Tuning a minibinder against a plant angio-associated migratory cell protein

The target, angio-associated migratory cell protein from a flowering plant (possibly just one domain of it), has this sequence: MWKIGHGDWAKELPGHRDSVTCLAFSSDGKLLASGGFDGLIQVWDITLGSLKCTLEGPGGGIEWVRWHPRGYVVLAGSEDSTAWMWNGDKNVFLNMFSGHSSTVTCGDFTPDGKMVCTSSEDASLRIWNPRNGECVHVVRDHPYHTEGLTC

The starting binder, 70 residues long, has this one: GKESEEAAELLAEFLESMAANFEFFLELLEDEDDSEEDEEEILEEFMKLLPHNFKKFLKYIKFKLKKKSQ

Structure prediction before any mutation:
Amino acid sequence: MWKIGHGDWAKELPGHRDSVTCLAFSSDGKLLASGGFDGLIQVWDITLGSLKCTLEGPGGGIEWVRWHPRGYVVLAGSEDSTAWMWNGDKNVFLNMFSGHSSTVTCGDFTPDGKMVCTSSEDASLRIWNPRNGECVHVVRDHPYHTEGLTC
Amino acid sequence: GKESEEAAELLAEFLESMAANFEFFLELLEDEDDSEEDEEEILEEFMKLLPHNFKKFLKYIKFKLKKKSQ
């Protein structure tokens, strides 16, 4: 016979990955980042098949996640209007990008890895210096076609 | 006490963040034609960024603490 326990906390244990909104492999394919509605990013070691770390900071769900072209640096955008950057290998905060007034819907590193570009429901595109987190350009004309997020 | 342990943990986290920031700064320069005499200039440029990055770290800590307080 099954014992009926107090079930309130059981309703809050999803036990599966339906909270995941986005995925990205590191450029060398060794790590996987997954973003969720809870504002967390989980970094998985593909070779070991195990969770390596959990990145924190964003106050809203994760819209997208990206990896730097040369390092284990993770970039993510959030419903809370901010974009965030961490070392995904060491689980260490690096920078955040504040300036958008609504959900950051898209973003990426430039191909040379030296700048960050973001777009938002606030009808703007912003270019950021990832070394200090400062916005260097704001564009309000919506580019009709962008080669993804090459900015 | 507990506050002393929390302060030590925050200091350690800040130092790890700054070390990782320096490593990232170096990675951004890695595929340039790098010369050995630039090491002093590289450190100097990074040191100019520290106040900015410290402010960003403090914002991160405020977000983190706000999540705890509900």

The site spans several target strands and their loops. The strands present hydrophobic side chains, including V73, W84, M85, F93, L94 and M96, while the loops supply charged and polar ones, including E56, H68, R70, K114, R131 and N132. The binder meets this surface with two helices and the loop between them.

Every structure and every effect on binding described here comes from computational prediction, and none is measured. Each round alters the reference, meaning the best design so far. Changes are always in the binder, and target residues are labelled as such.

Round 1. The changes are L to A at position 49, F to I at position 63 and K to R at position 67, all in the second helix. Together they are predicted to be advantageous, and this design becomes the reference. L49 lay against target R131, whereas the smaller alanine meets target N132. I63 keeps the contact with target W84 and trades target M96 for G57. K67 hydrogen-bonded to the backbone of target P58; arginine instead rests on target L40 and E56 and forms a salt bridge with the latter. That charge pairing is a plausible source of the gain, but no change is tested alone.

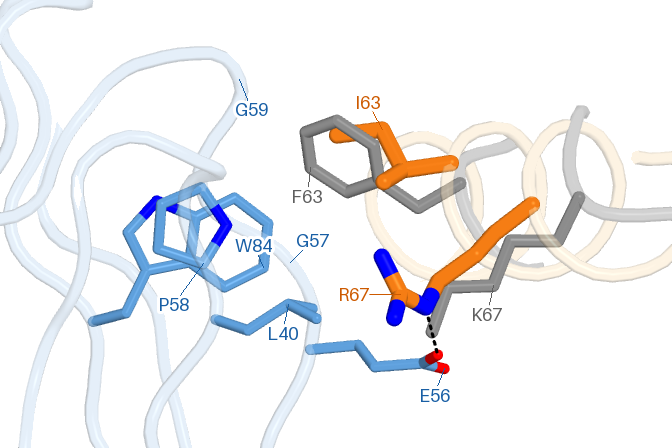
K to R at 67 and F to I at 63 near target L40, E56, P58 and W84, with the old binder laid onto the new pose, old side chains gray, new ones orange and target residues blue. The close-ups each come from a single predicted structure, whose polar contacts are dashed; some don't hold up in repeat predictions, and the text doesn't count them.

Round 2. Y to Q at position 60, in the second helix, is predicted to be severely damaging. The tyrosine lies against target E56, W84 and F93. Glutamine still reaches both aromatic residues but loses target E56. A flexible amide probably cannot replace the broad face of a ring against this aromatic patch.

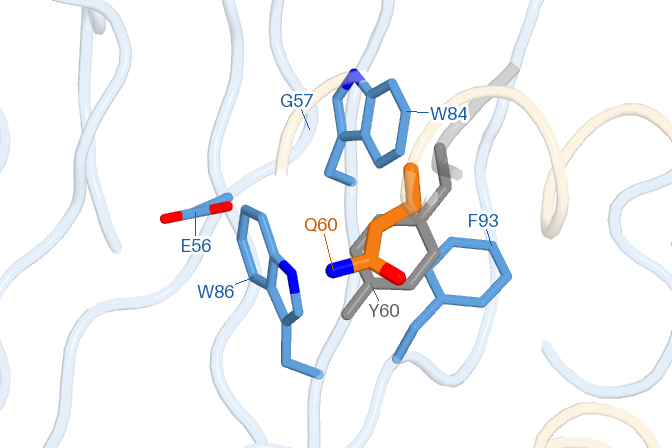
Y to Q at 60, with target E56, W84 and F93.

Round 3. Changing N to S at position 53, also in the second helix, is predicted to be highly damaging. The variant cannot be placed on the target with confidence. The asparagine only grazes target N95, R131 and N132, so its contacts do not explain a loss this large.

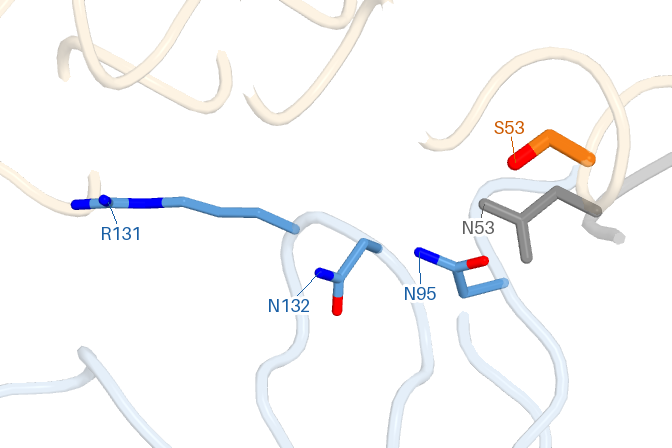
N to S at 53, with target N95, R131 and N132.

Round 4. F to L at position 25 comes with N to G at position 53, and the pair is predicted to be very damaging. No reliable binding arrangement emerges. F25, in the first helix, sits among target H68, M85, P130 and R131, a space leucine may fill less well. However, replacing N53 was costly by itself in round 3, and glycine tends to destabilize helices, so the leucine need not be responsible.

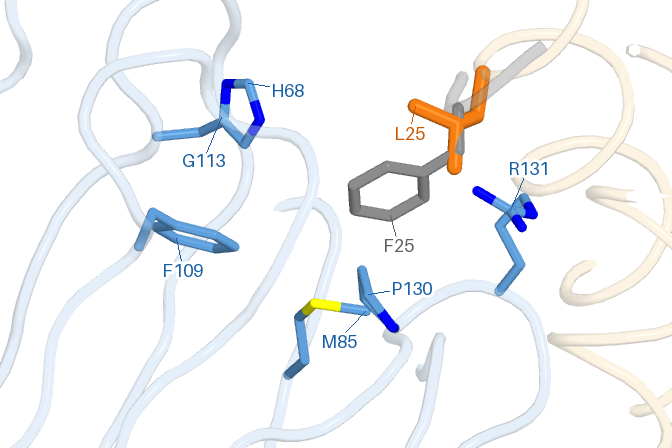
F to L at 25, laid onto the earlier design's pose, with target H68, M85, P130 and R131.

Round 5. This round combines M to E at position 18, L to Y at position 29 and E to N at position 45. The set is predicted to be strongly damaging, and the complex becomes uncertain. M18 only brushes target L94, while L29, in the loop, leans on target K114 and R131. E45 hydrogen-bonds to target N129 and forms a salt bridge with target R131, which neutral asparagine cannot do. The lost charge, the bulkier loop residue or an acid replacing a hydrophobic side chain could each contribute.

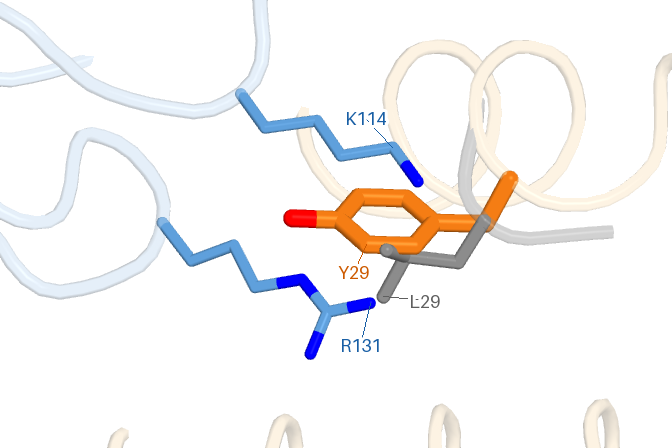
L to Y at 29, with target K114 and R131.

Round 6. K to N at position 64 and R to H at position 67 are together predicted to be badly damaging. The binder no longer has a dependable position on the target. K64 has only a glancing contact with target E56, but R67 forms a salt bridge with it. Histidine is shorter and mostly uncharged, so the likely problem is that the pair strips positive charge from beside this acid.

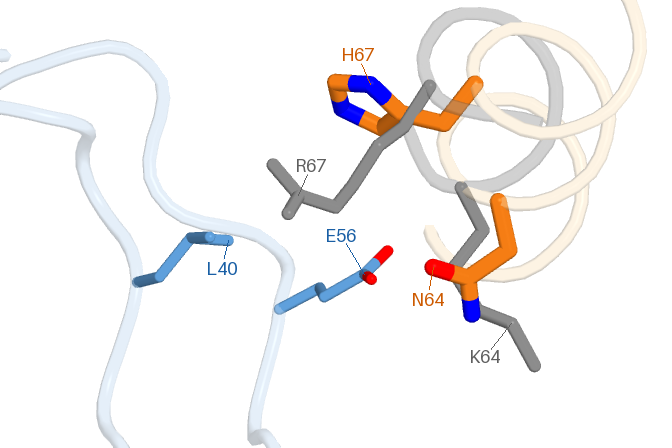
R to H at 67 and K to N at 64, with target L40 and E56.

Round 7. In the first helix, F to N at position 24 and L to H at position 28 are predicted to be damaging. F24 covers target H68, G71 and V73, whereas asparagine just skims target V73 and L94. H28 keeps the leucine's contacts with target H68 and R70. Lost hydrophobic coverage at 24 is the likelier cause, though it is not isolated.

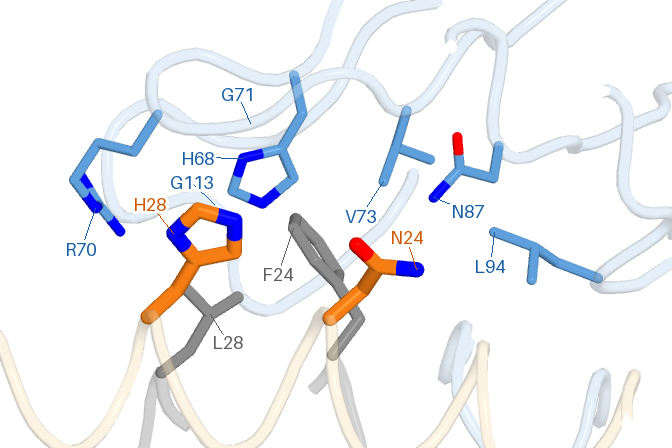
F to N at 24 and L to H at 28, with target H68, R70, G71 and V73.

Round 8. D to V at position 38 and H to R at position 52, both in the second helix, are predicted to be advantageous. Both are carried into a new reference. Position 38 has no lasting target contact before or after. H52 also had none in the previous reference, but the longer, positively charged arginine reaches target E134 and forms a salt bridge. This points toward position 52, without ruling out an indirect effect of the valine.

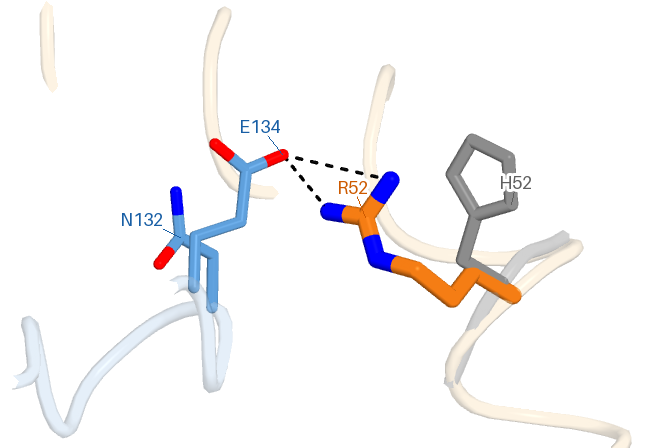
H to R at 52, with target N132 and E134.

Round 9. The changes are L to Q at position 28, F to R at position 57 and Y to F at position 60. The prediction is that they are severely damaging, with no trustworthy model of the complex. L28 rests on target H68 and R70, and F57 on target F93, so polar replacements probably weaken the packing of both helices. Phenylalanine keeps the ring at 60, and the cost of losing only the hydroxyl remains unknown.

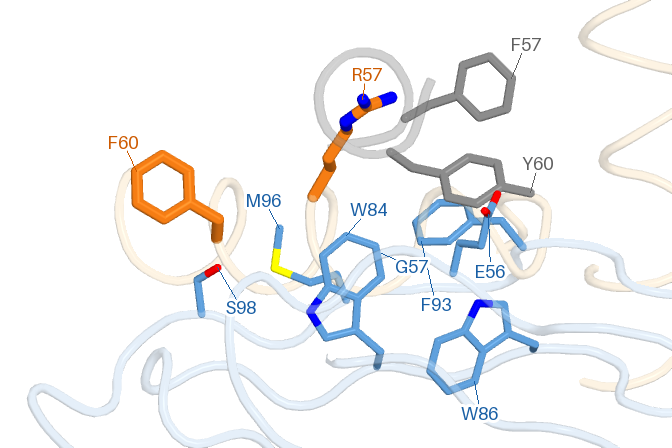
Y to F at 60 and F to R at 57, laid onto the earlier design's pose, with target E56, W84 and F93.

Round 10. K to N at position 56, in the second helix, is predicted to be advantageous. The variant takes over as the reference. Both side chains hydrogen-bond to target N95 and the backbone of target M96, and both lie against that methionine, so the contacts offer no direct explanation. A short amide may make the same bonds with less flexibility to give up. Elsewhere, binder F22 gains target R131 and binder F25 gains target F109, while the salt bridge from binder E32 to target K114 disappears.

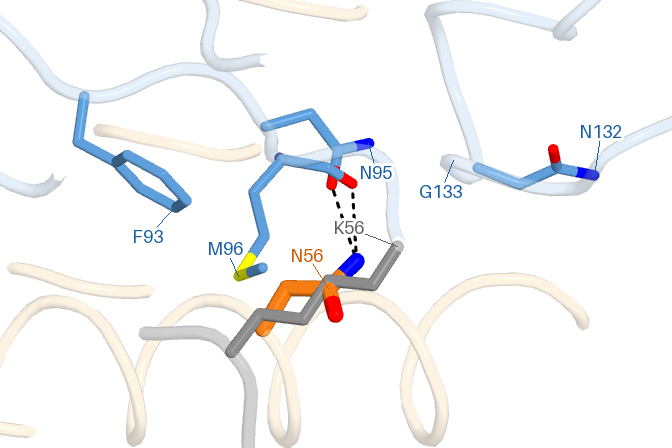
K to N at 56, with target N95 and M96.

Round 11. E to L at position 27 and K to R at position 59 are predicted to be tolerated, with no real gain, so neither is kept. E27, in the first helix, has no stable target contact. Leucine settles against target H68, R70 and G71, and its backbone hydrogen-bonds to target R70. R59 keeps the lysine's contact with target M96 and adds a hydrogen bond to target S98. Losses elsewhere, including binder F24 leaving target G71, may offset these additions.

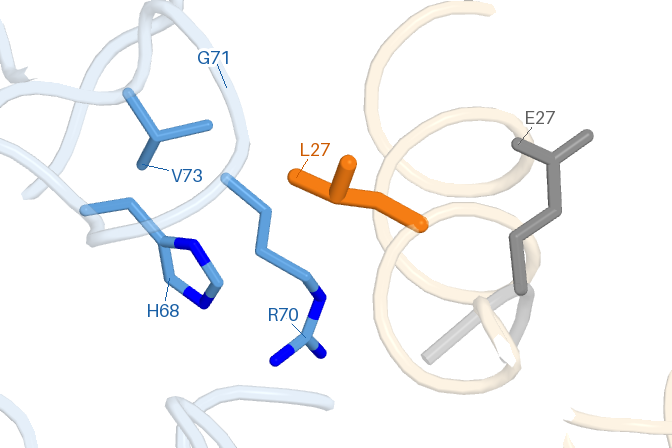
E to L at 27, with target H68, R70 and G71.

Round 12. F to M at position 25, paired with E to L at position 27, is predicted to be neutral and is not retained. The phenylalanine touches target H68, M85, F109, P130 and R131, and methionine keeps only the last. L27 again covers target H68, R70 and G71. Either the ring is less essential than it looks or the leucine compensates.

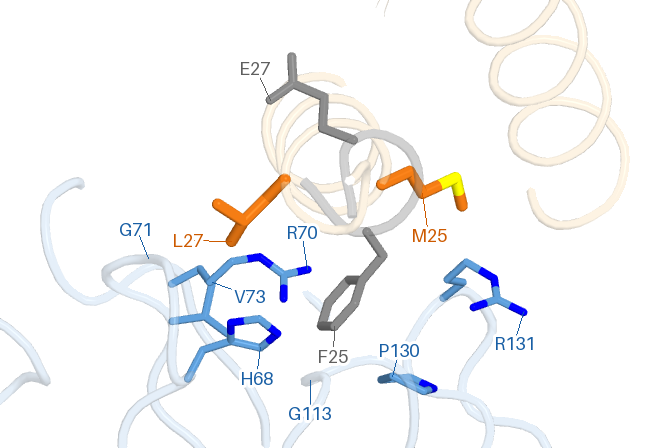
F to M at 25 and E to L at 27, with target H68, R70, G71 and R131.

Round 13. Combining E to L at position 27 with K to R at position 66 is predicted to be tolerated, leaving the reference in place. L27 makes the same contacts around target R70. Neither lysine nor arginine at 66 engages the target steadily, which fits an exchange of little consequence.

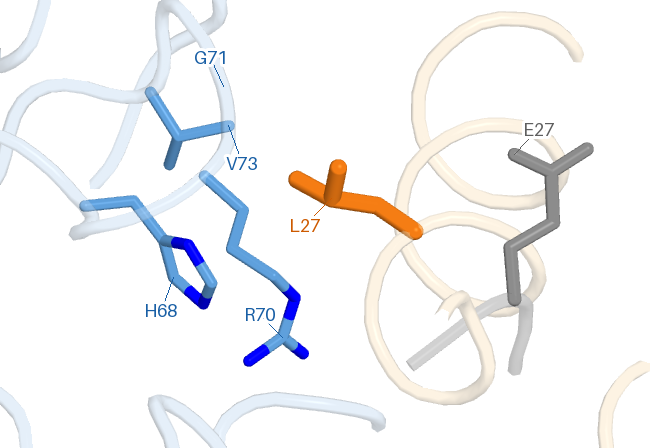
E to L at 27, with target H68, R70 and G71.

Round 14. F to W at position 22 and F to W at position 25 are predicted to be highly damaging. W22 loses the phenylalanine's contact with target R131. W25 still meets target P130 and R131 but lets go of target H68, M85 and F109. Since methionine at 25 gave up these contacts too, without a net penalty, their loss alone is a poor explanation. The combined bulk of the tryptophans may keep the first helix from seating properly.

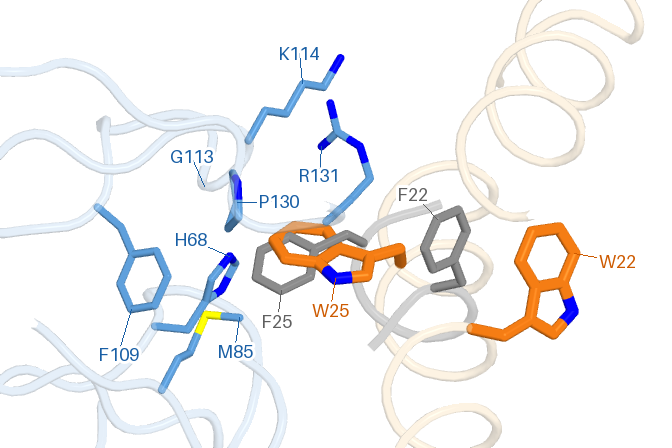
F to W at 25 and 22, with target H68, M85, F109, P130 and R131.

Round 15. F to L at position 22, L to P at position 29 and Y to R at position 60 are jointly predicted to be very damaging. Where the binder would sit becomes unclear. F22 contacts target R131, and L29 contacts target K114 from a loop that proline may distort. Removing the ring at 60 from target W84 and F93 could be enough, judging by round 2.

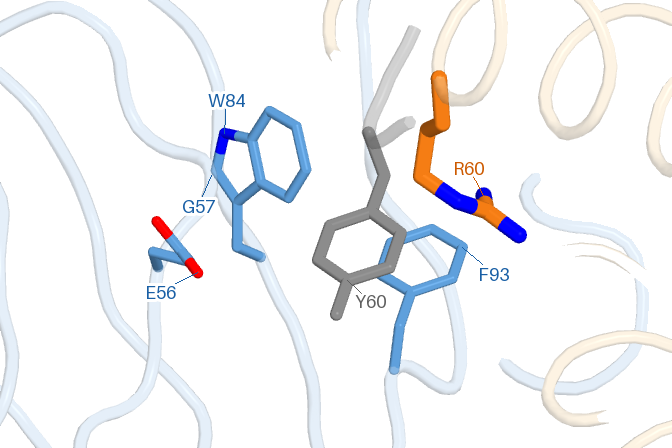
Y to R at 60, laid onto the earlier design's pose, with target E56, W84 and F93.

Round 16. On its own, E to L at position 27 is predicted to be neutral, and the reference stands. Leucine again adds contacts with target H68, R70 and G71, while binder N21, F22 and F24 lose theirs with target P130, R131 and G71, respectively. The first helix appears to exchange one set of contacts for another.

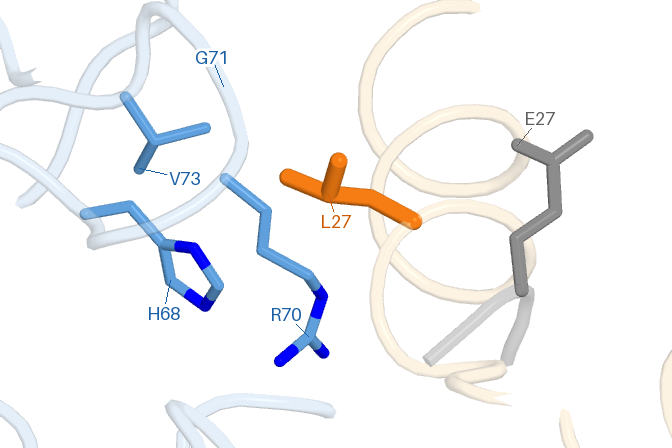
E to L at 27, with target H68, R70 and G71.

Round 17. L to M at position 15 and R to K at position 52 are predicted to be tolerated, without improving on the reference. Neither residue at 15 has a persistent target contact. In the current reference, R52 hydrogen-bonds to the backbone of target G133 and lies against target E134. Lysine preserves both interactions and forms a salt bridge with that acid, suggesting that either long, basic side chain serves.

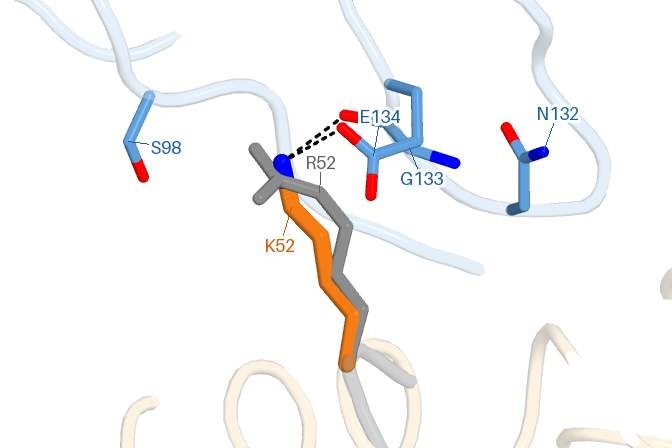
R to K at 52, with target G133 and E134.

Round 18. R to G at position 52 is predicted to be damaging. With no side chain, glycine loses the contacts with target G133 and E134, and it may also loosen the helix. This single change supports the inference that position 52 contributed in round 8.

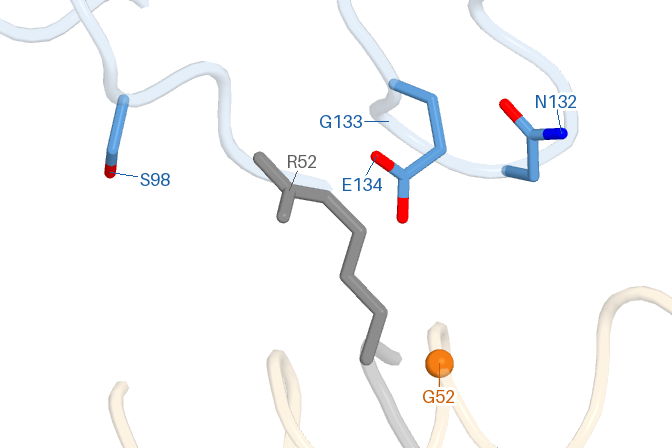
R to G at 52, with target G133 and E134.

Round 19. K to R at position 59 is predicted to make no appreciable difference and is not adopted. Both side chains rest on target M96, presumably through their hydrocarbon stems. The hydrogen bond to target S98 seen in round 11 does not recur.

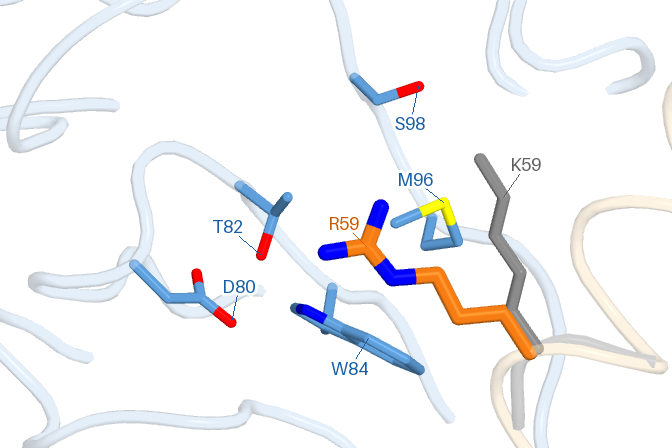
K to R at 59, with target M96 and S98.

The best design overall comes from round 10 and carries V38, A49, R52, N56, I63 and R67. It is predicted to bind far better than the starting design, with a confidently modelled interface. Its sequence is: GKESEEAAELLAEFLESMAANFEFFLELLEDEDDSEEVEEEILEEFMKALPRNFKNFLKYIKIKLKRKSQ

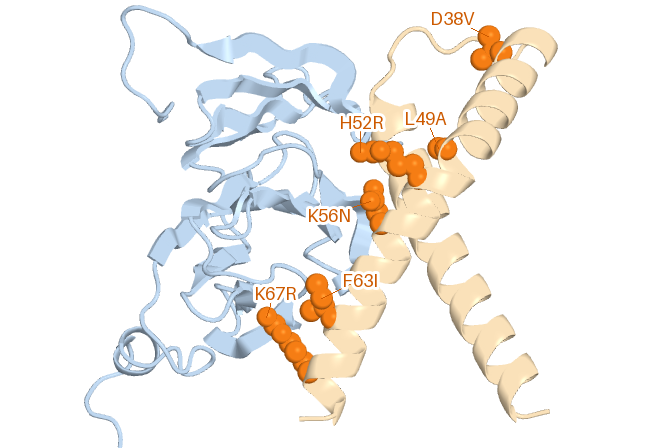
The whole final complex, with the target pale blue, the binder pale orange and side chains that differ from the start as orange spheres.

For this target, the predictions favor hydrophobic packing from both helices, flanked by complementary charges. Single changes give the firmest guidance: tyrosine at binder position 60 against target W84 and F93, asparagine at 53 beside target R131 and N132, asparagine at 56 for target N95 and M96, and arginine at 52 by target G133 and E134, where lysine also appears to serve. Combined changes suggest, less firmly, keeping arginine at 67 for target E56, glutamate at 45 for target R131, and hydrophobic side chains at 24, 25, 28 and 57 over target H68, V73, M85 and F93. Positions 27, 59 and 66 accept the replacements tried without benefit. The predictions argue against losing the ring at 60, shrinking 52 or 53, making 24 and 28 polar together, and placing tryptophan at both 22 and 25.